# Fitting a nanobody to a MADF domain

An arginine sits on a helix at the heart of this binding site, offering a positive tip for salt bridges and a long hydrocarbon stem for packing. It belongs to our target, a MADF domain-containing protein from Cyphomyrmex costatus.

Target sequence: MTKTVKSGGKQIENEYNEKLIAAVQERPPLYDCRLPLKSRNNLKKEALWKEVANIVQGDDDCDRVRKRWTQLRDSYVKARRKKRQYIPSGSAAAAADELKNTKFSFTWFNQLQFLDDVLQQVP

Starting nanobody: QVQLVESGGGLVQAGGSLRLSCAASGADADLYYTTWFRQAPGKEREFVAAVDDIIGITTYLPSVKGRFTISRDNAKNTVYLQMSSLKPEDTAVYYCGGIQYLNDEDIDDADYWGQGTQVTVSS

This is the structural model for those sequences.
Amino acid sequence: MTKTVKSGGKQIENEYNEKLIAAVQERPPLYDCRLPLKSRNNLKKEALWKEVANIVQGDDDCDRVRKRWTQLRDSYVKARRKKRQYIPSGSAAAAADELKNTKFSFTWFNQLQFLDDVLQQVP
Amino acid sequence: QVQLVESGGGLVQAGGSLRLSCAASGADADLYYTTWFRQAPGKEREFVAAVDDIIGITTYLPSVKGRFTISRDNAKNTVYLQMSSLKPEDTAVYYCGGIQYLNDEDIDDADYWGQGTQVTVSS
Repeated sequence: MTKTVKSGGKQIENEYNEKLIAAVQERPPLYDCRLPLKSRNNLKKEALWKEVANIVQGDDDCDRVRKRWTQLRDSYVKARRKKRQYIPSGSAAAAADELKNTKFSFTWFNQLQFLDDVLQQVP
Repeated sequence: QVQLVESGGGLVQAGGSLRLSCAASGADADLYYTTWFRQAPGKEREFVAAVDDIIGITTYLPSVKGRFTISRDNAKNTVYLQMSSLKPEDTAVYYCGGIQYLNDEDIDDADYWGQGTQVTVSS
């Protein structure tokens, strides 16, 4: 089953993703739509993506880091939505907590929680 | 929606080689992983190999490591499974799977599946 995919290759992937998340978190114009448009223009974002690519990969390949960031963000949004959609009340809360713990997990959920304020801003 | 189409299966003698292809098409064809699975008659579906579509890191079932190679051709949006030194126990229907969203659940959580291609290895 999936346990066989947690080999040395998975360790390298995990390190890549952890570095990417940390680098983006330190560069708010890449994710925070609440910032002024002048601070988030294409030239400034391009420069920040180059910094991220250098930190994570040691090169200027911004496309790879942007694509992986999009994958991580979309996975987080999906995991967060599943968590919010499970809405128990009363005695159903205990059963729903057990179901939540078995229904989804996402390795970087806690590391991506800094996005919560930005995601809640969308009306 | 992503569509996955396998090809390249067939009949081959033990010790022989085959190359399977998994062509991806459709909107949102950006997968996190592309995977190969196999299922022999009367057995459960078994993970064979995966490639991270961005970073290119590969993972293999231990019994096929060194004999099978997974690779990706980004220009053709196609993933290959090169199978060498084939054994009768490799006989199975081989399925291509696509994972768009990460979670820690089993690989049976693939978001997309191909139709399967038969590989038969005769002694």

Numbering runs sequentially along each chain, with no antibody scheme. Every structure and binding effect here is a prediction, plausible but unmeasured.

The arginine is R68. The binder's CDR1 and CDR2 loops gather around it and the target's E13, while CDR3 reaches toward the target's S105 to W108 loop. Each trial makes one or two swaps in the current lead, the best design so far.

## The patch around E13, Y16 and R68

Should I55V and E105T be made in trial 1, predicted recognition of the target will deteriorate. The binder's I55, in CDR2, packs against the target's E13, Y16 and R68, while its E105, in CDR3, only grazes the target. Valine may be too short for that patch, but the variant has no reliable pose, and either swap could be responsible.

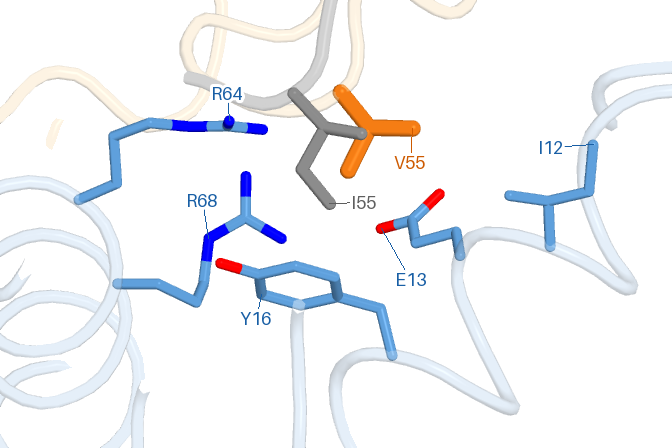
I55V beside the target's E13, Y16 and R68, with the old side chain gray, the new one orange and target residues blue. Throughout, dashed lines are the polar contacts of just the one model drawn; only those that persist from model to model count as bonds in the text.

If we introduce I55W and D104T in trial 2, we can expect far looser binding. The binder's D104, in CDR3, pairs backbone to backbone with the target's S105 and hydrogen bonds to T107. Threonine removes its charge while tryptophan adds considerable bulk at 55, and the model cannot place the result with confidence.

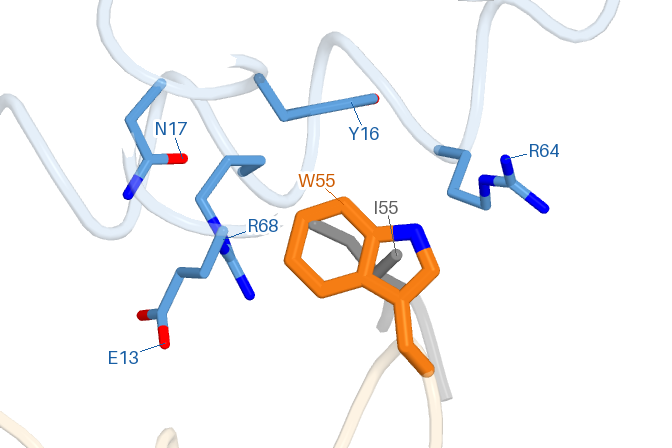
I55W with the target's E13, Y16, N17, R64 and R68.

For trial 3, the modeled complex suggests that Y33E with I55D loosens binding. The binder's Y33, in CDR1, hydrogen bonds to the target's K10 and E13. Both swaps put acids where the old residues touched E13, so repulsion is plausible, though no dependable pose confirms it.

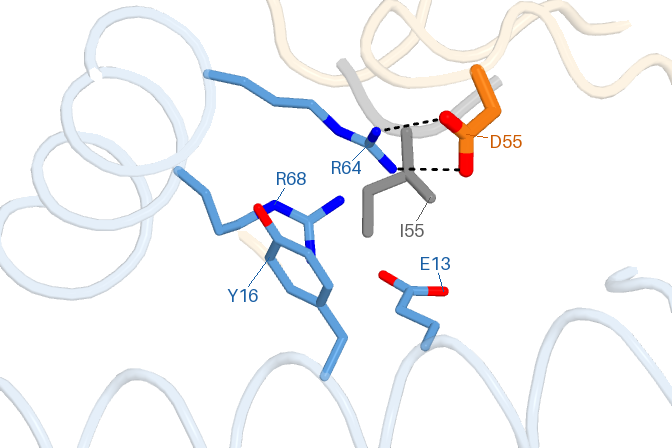
I55D with the target's E13, Y16, R64 and R68.

## Along CDR3 and across the helices

Swapping in Y33D and Y101L in trial 4 is predicted to leave a weaker binder. Y101, in CDR3, rests on the target's D74 and K78. Losing both tyrosines may cost packing and hydrogen bonds, but the new contacts are uncertain.

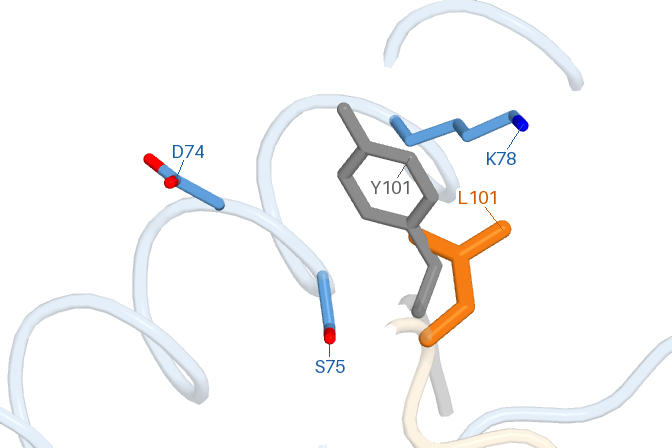
Y101L with the target's D74, S75 and K78.

In trial 5, the modeled interaction of the D106N and D111I variant loses strength against the current lead. These CDR3 aspartates merely brush the target's T2 and K78, respectively. Such light contacts do not explain the loss, and the variant's placement is unresolved.

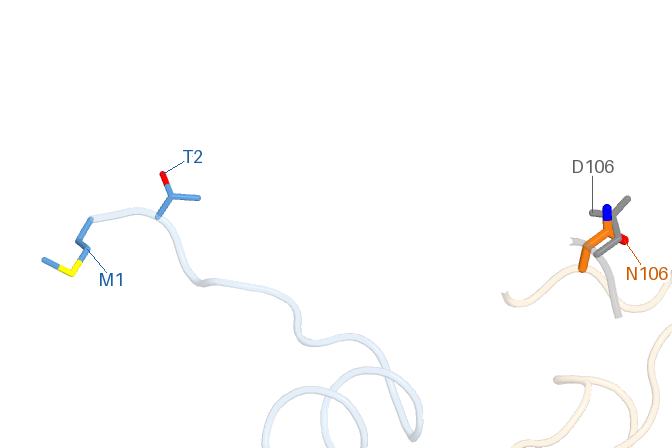
D106N with the target's M1 and T2.

Predicted binding after D104P, trial 6, is weaker. No trustworthy pose emerges, but proline lacks both a carboxylate and a backbone NH, so it probably cannot reproduce aspartate's bonding to the target's S105 and T107.

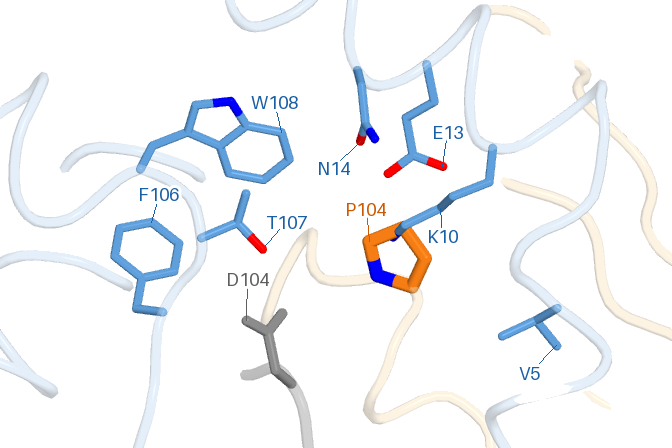
D104P laid onto the earlier design's pose, with the target's K10, F106, T107 and W108.

Should I55Q and Y101T be made in trial 7, computed recognition will deteriorate sharply. Glutamine makes binder position 55 polar, and threonine removes the ring lying on the target's D74 and K78. Either could undermine packing, and the model settles on no clear arrangement.

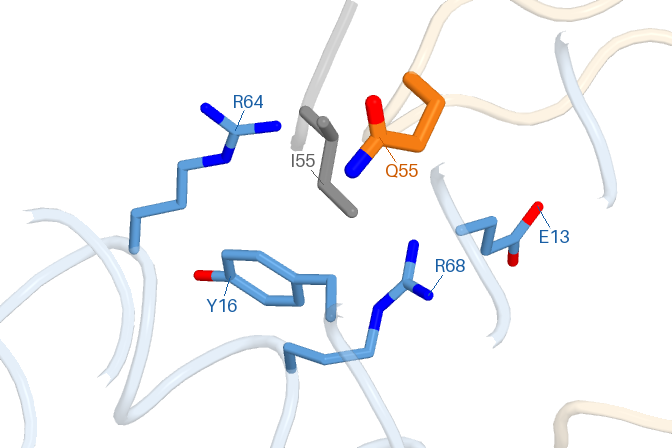
I55Q with the target's E13, Y16, R64 and R68.

If we introduce A29S and L102I in trial 8, the prediction is tighter binding, and both swaps enter the current lead. Binder position 29, in CDR1, makes no steady contact before or after. In CDR3, I102 keeps leucine's backbone hydrogen bond to the target's S75 and its packing on F106 and W108, and adds Q71 and L72.

The pose shifts too: the binder's D104 gains packing on F106, while its Y32 loses hydrogen bonds to the target's N17 and R68 and its packing on Q71. Isoleucine's branching may suit this hydrophobic patch, although serine's contribution cannot be separated out.

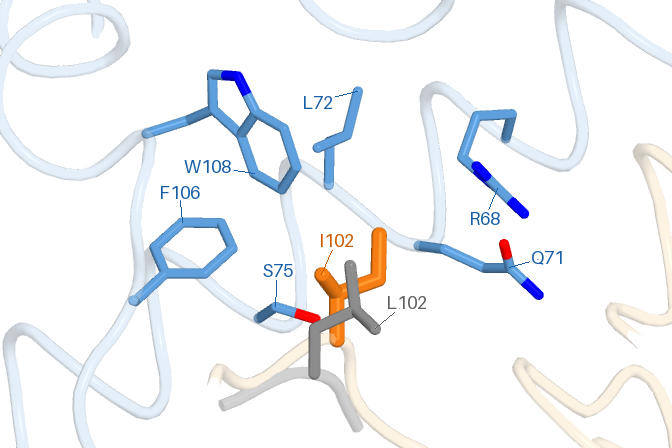
L102I with the target's Q71, L72, S75, F106 and W108.

## Between the arginine's helix and the S105 loop

For trial 9, the modeled complex suggests that I54V leaves binding about the same, so the lead stands. The shorter CDR2 residue still packs on the target's R64, K67 and R68, giving up Q71 but adding a backbone hydrogen bond to R64. The binder's D53 gains a salt bridge to K67, while its R72 comes near that like charge and its Y33 loses a hydrogen bond to E13. These changes may roughly cancel.

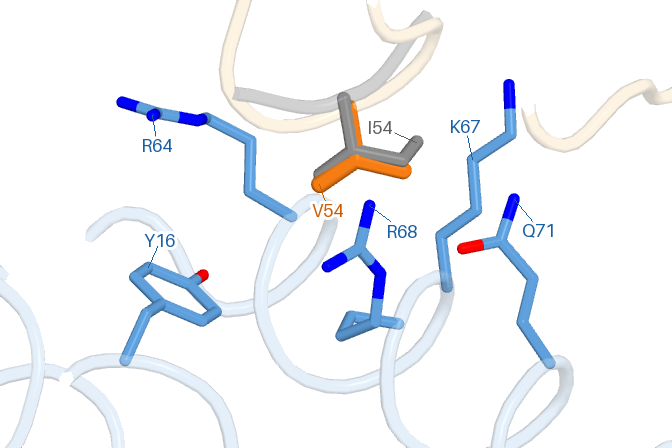
I54V with the target's R64, K67, R68 and Q71.

Swapping in Y32K and D104L in trial 10 should, by prediction, leave a much weaker binder. In CDR1, Y32 hydrogen bonds to the target's E13 and packs on E13 and R68. Lysine there could be repelled by R68, and leucine at 104 has no side-chain hydrogen bonds to offer. With no credible pose, both remain guesses.

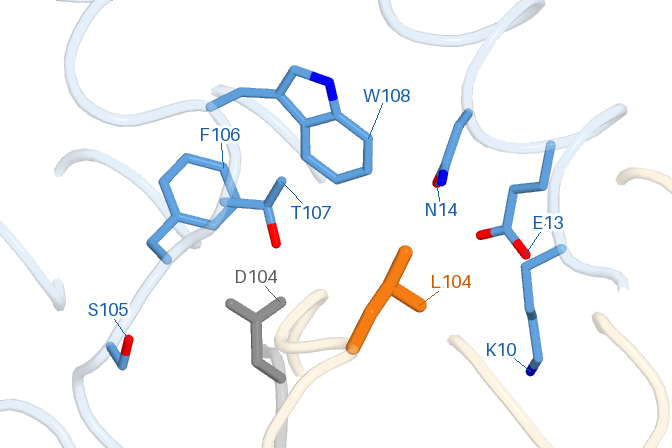
D104L with the target's K10, S105, F106 and T107.

In trial 11, the computed interaction of the I55L variant gains strength, making it the current lead. Leucine touches the same target residues as isoleucine, E13, Y16 and R68, so the contacts alone give no reason. Branching farther from the backbone may let it nestle better against the tyrosine ring and the stems of the charged residues.

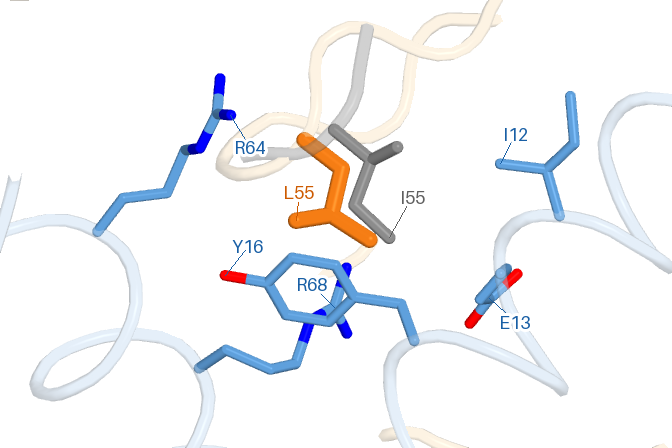
I55L with the target's E13, Y16 and R68.

Predicted binding after D104F, trial 12, is far weaker. Phenylalanine packs on the target's K10 and T107, but every hydrogen bond the aspartate made to S105 and T107 disappears, including the backbone pairing. The binder's Y101 also leaves S75, and its I102 leaves R68. Packing seems a poor substitute for this polar network.

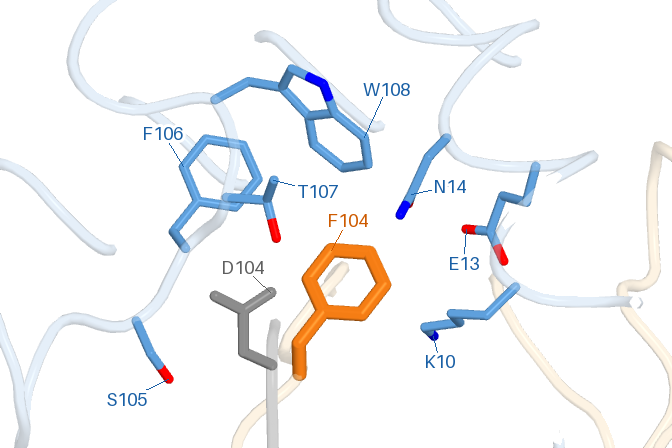
D104F with the target's K10, S105, F106 and T107.

Should D104I be made in trial 13, modeled recognition will deteriorate. Isoleucine hardly reaches the target's S105 and T107, and the binder's I102 again loses R68. As with every replacement tried at 104, the missing carboxylate is a likely cause.

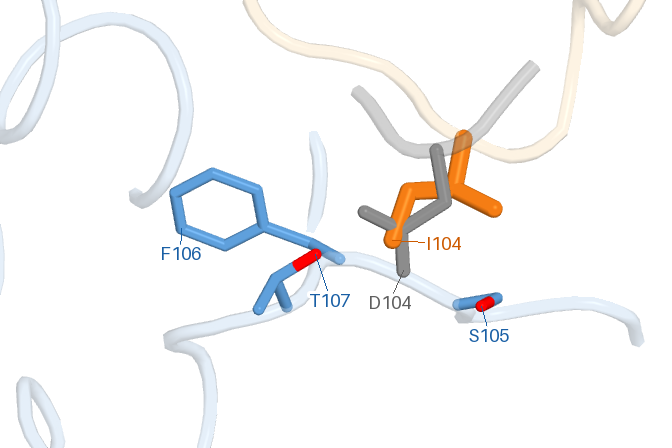
D104I with the target's S105, F106 and T107.

If we introduce D53N and I54V in trial 14, we can expect tighter binding, and the pair joins the current lead. CDR2 position 53 has no steady contact as either residue. V54 retains the target's R64 and K67 but lets go of R68 and Q71, and the binder's I102 loses R68. These contacts do not account for the gain. I54V alone was about neutral on an earlier lead, which hints at D53N or the combination, without isolating either.

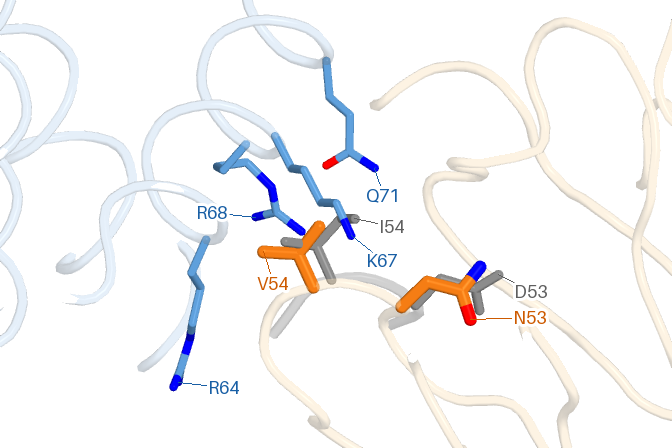
I54V and D53N with the target's R64, K67, R68 and Q71.

## Around K10 and E13

For trial 15, the modeled complex suggests that Y32F greatly loosens binding. Without its hydroxyl, the binder's ring loses the hydrogen bond to the target's E13 and packs on R68, Q71 and L72. The pose shifts: the binder's Y33 takes up E13 and its F47 meets K6, while Y101 loses S75 and I102 loses Q71 and L72. The hydroxyl probably holds the ring in a position that leaves room for CDR3.

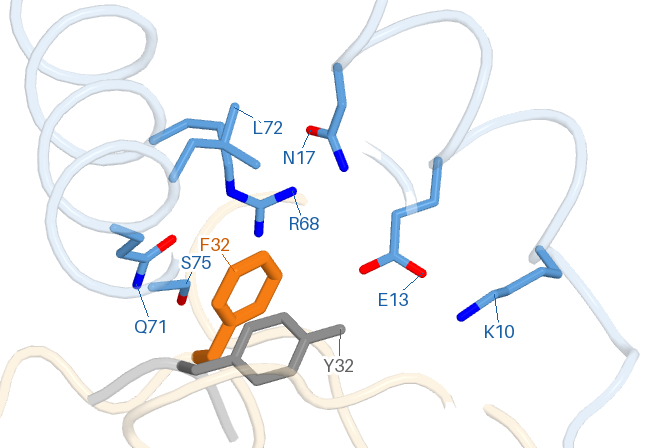
Y32F with the target's E13, R68, Q71 and L72.

Swapping in Y33R and N103D in trial 16 is predicted to leave about an equally good binder, so neither is kept. Y33 by now only skims the target's E13, and arginine finds no steady partner. In CDR3, N103 had just brushed the target's K10 and S105, whereas D103 forms a salt bridge with K10, packs on F106 and hydrogen bonds to T107. However, the binder's D104 loses its F106 packing and some bonds to S105 and T107, so the neighboring acids may simply trade contacts.

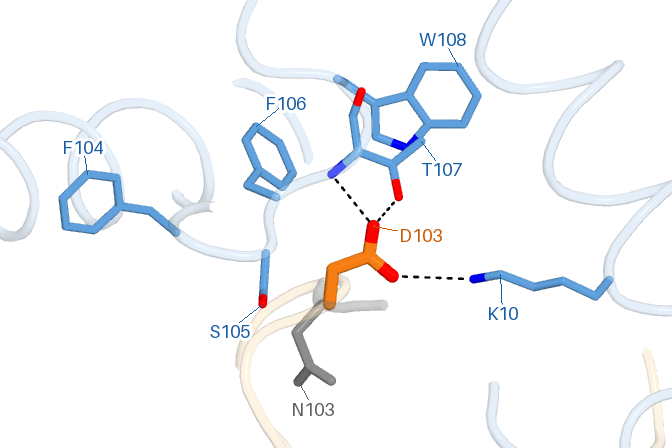
N103D with the target's K10, S105, F106 and T107.

In trial 17, the predicted interaction of the L31F and I57F variant loses strength against the current lead. In CDR1, F31 keeps the backbone hydrogen bond to the target's Q71. In CDR2, F57 packs on G9, I12 and E13, just as isoleucine did. The unchanged partners leave the loss unexplained, though either ring may fit awkwardly.

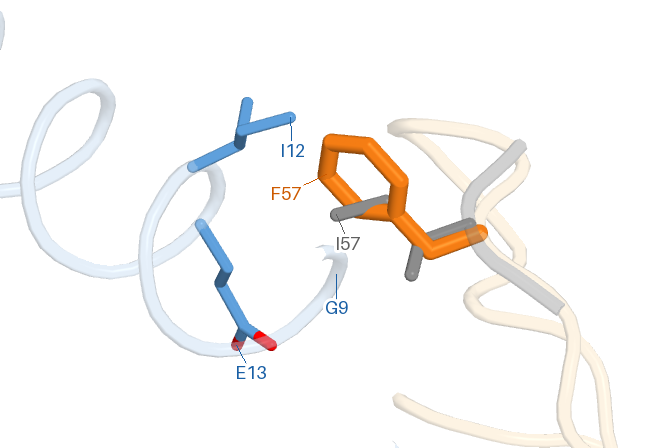
I57F with the target's G9, I12 and E13.

Computed binding after Y32Q and Y101T, trial 18, is far weaker. The binder gives up one ring lying against the target's E13 and R68 and another against D74, S75 and K78. The polar replacements may supply too little surface, but the pose is too uncertain to tell.

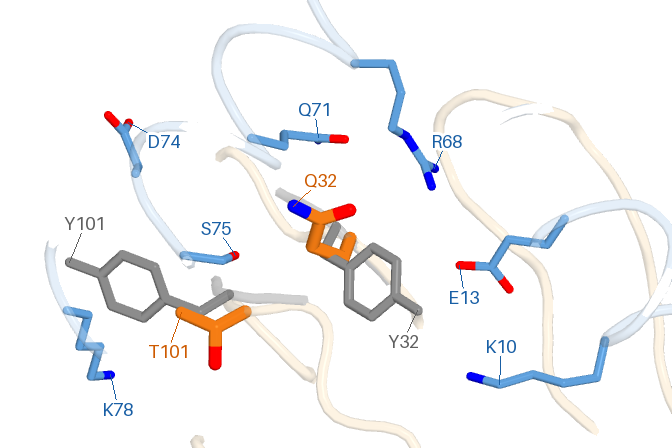
Y32Q and Y101T with the target's E13, R68, D74, S75 and K78.

## The whole interface

The best design is the lead from trial 14, carrying A29S, D53N, I54V, I55L and L102I. Its predicted binding is far better than the starting nanobody's, and its modeled interface is moderately confident.

Final nanobody: QVQLVESGGGLVQAGGSLRLSCAASGADSDLYYTTWFRQAPGKEREFVAAVDNVLGITTYLPSVKGRFTISRDNAKNTVYLQMSSLKPEDTAVYYCGGIQYINDEDIDDADYWGQGTQVTVSS

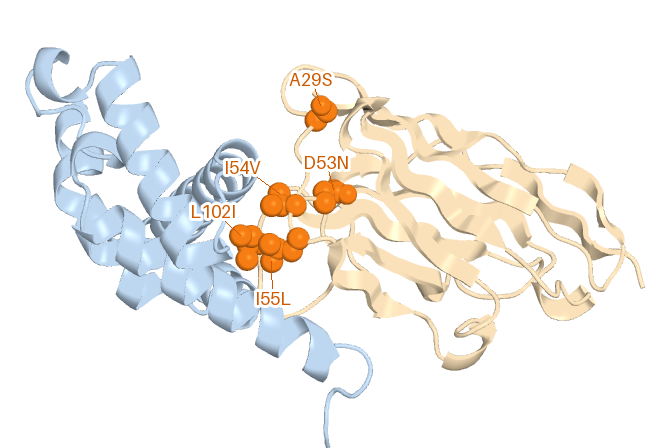
The final complex, with the target pale blue, the binder pale orange and the side chains that differ from the start as orange spheres.

The predictions favor two polar anchors on the binder: tyrosine at 32, with its hydroxyl on the target's E13, and aspartate at 104, bonded to S105 and T107. They also favor medium-sized aliphatic side chains, with leucine at 55 against Y16 and R68 and, on less direct evidence, isoleucine at 102 against L72, F106 and W108. The binder's D52 salt bridge to R68 persists but was never tested alone or in a pair, and valine suffices at 54.

The clearest things to avoid are removing the hydroxyl at binder position 32 and putting proline or hydrophobic residues at 104. More tentatively, since these swaps came in pairs, the predictions favor keeping Y101 and I57, avoiding acids at 33, and keeping small, very bulky or polar side chains away from 55.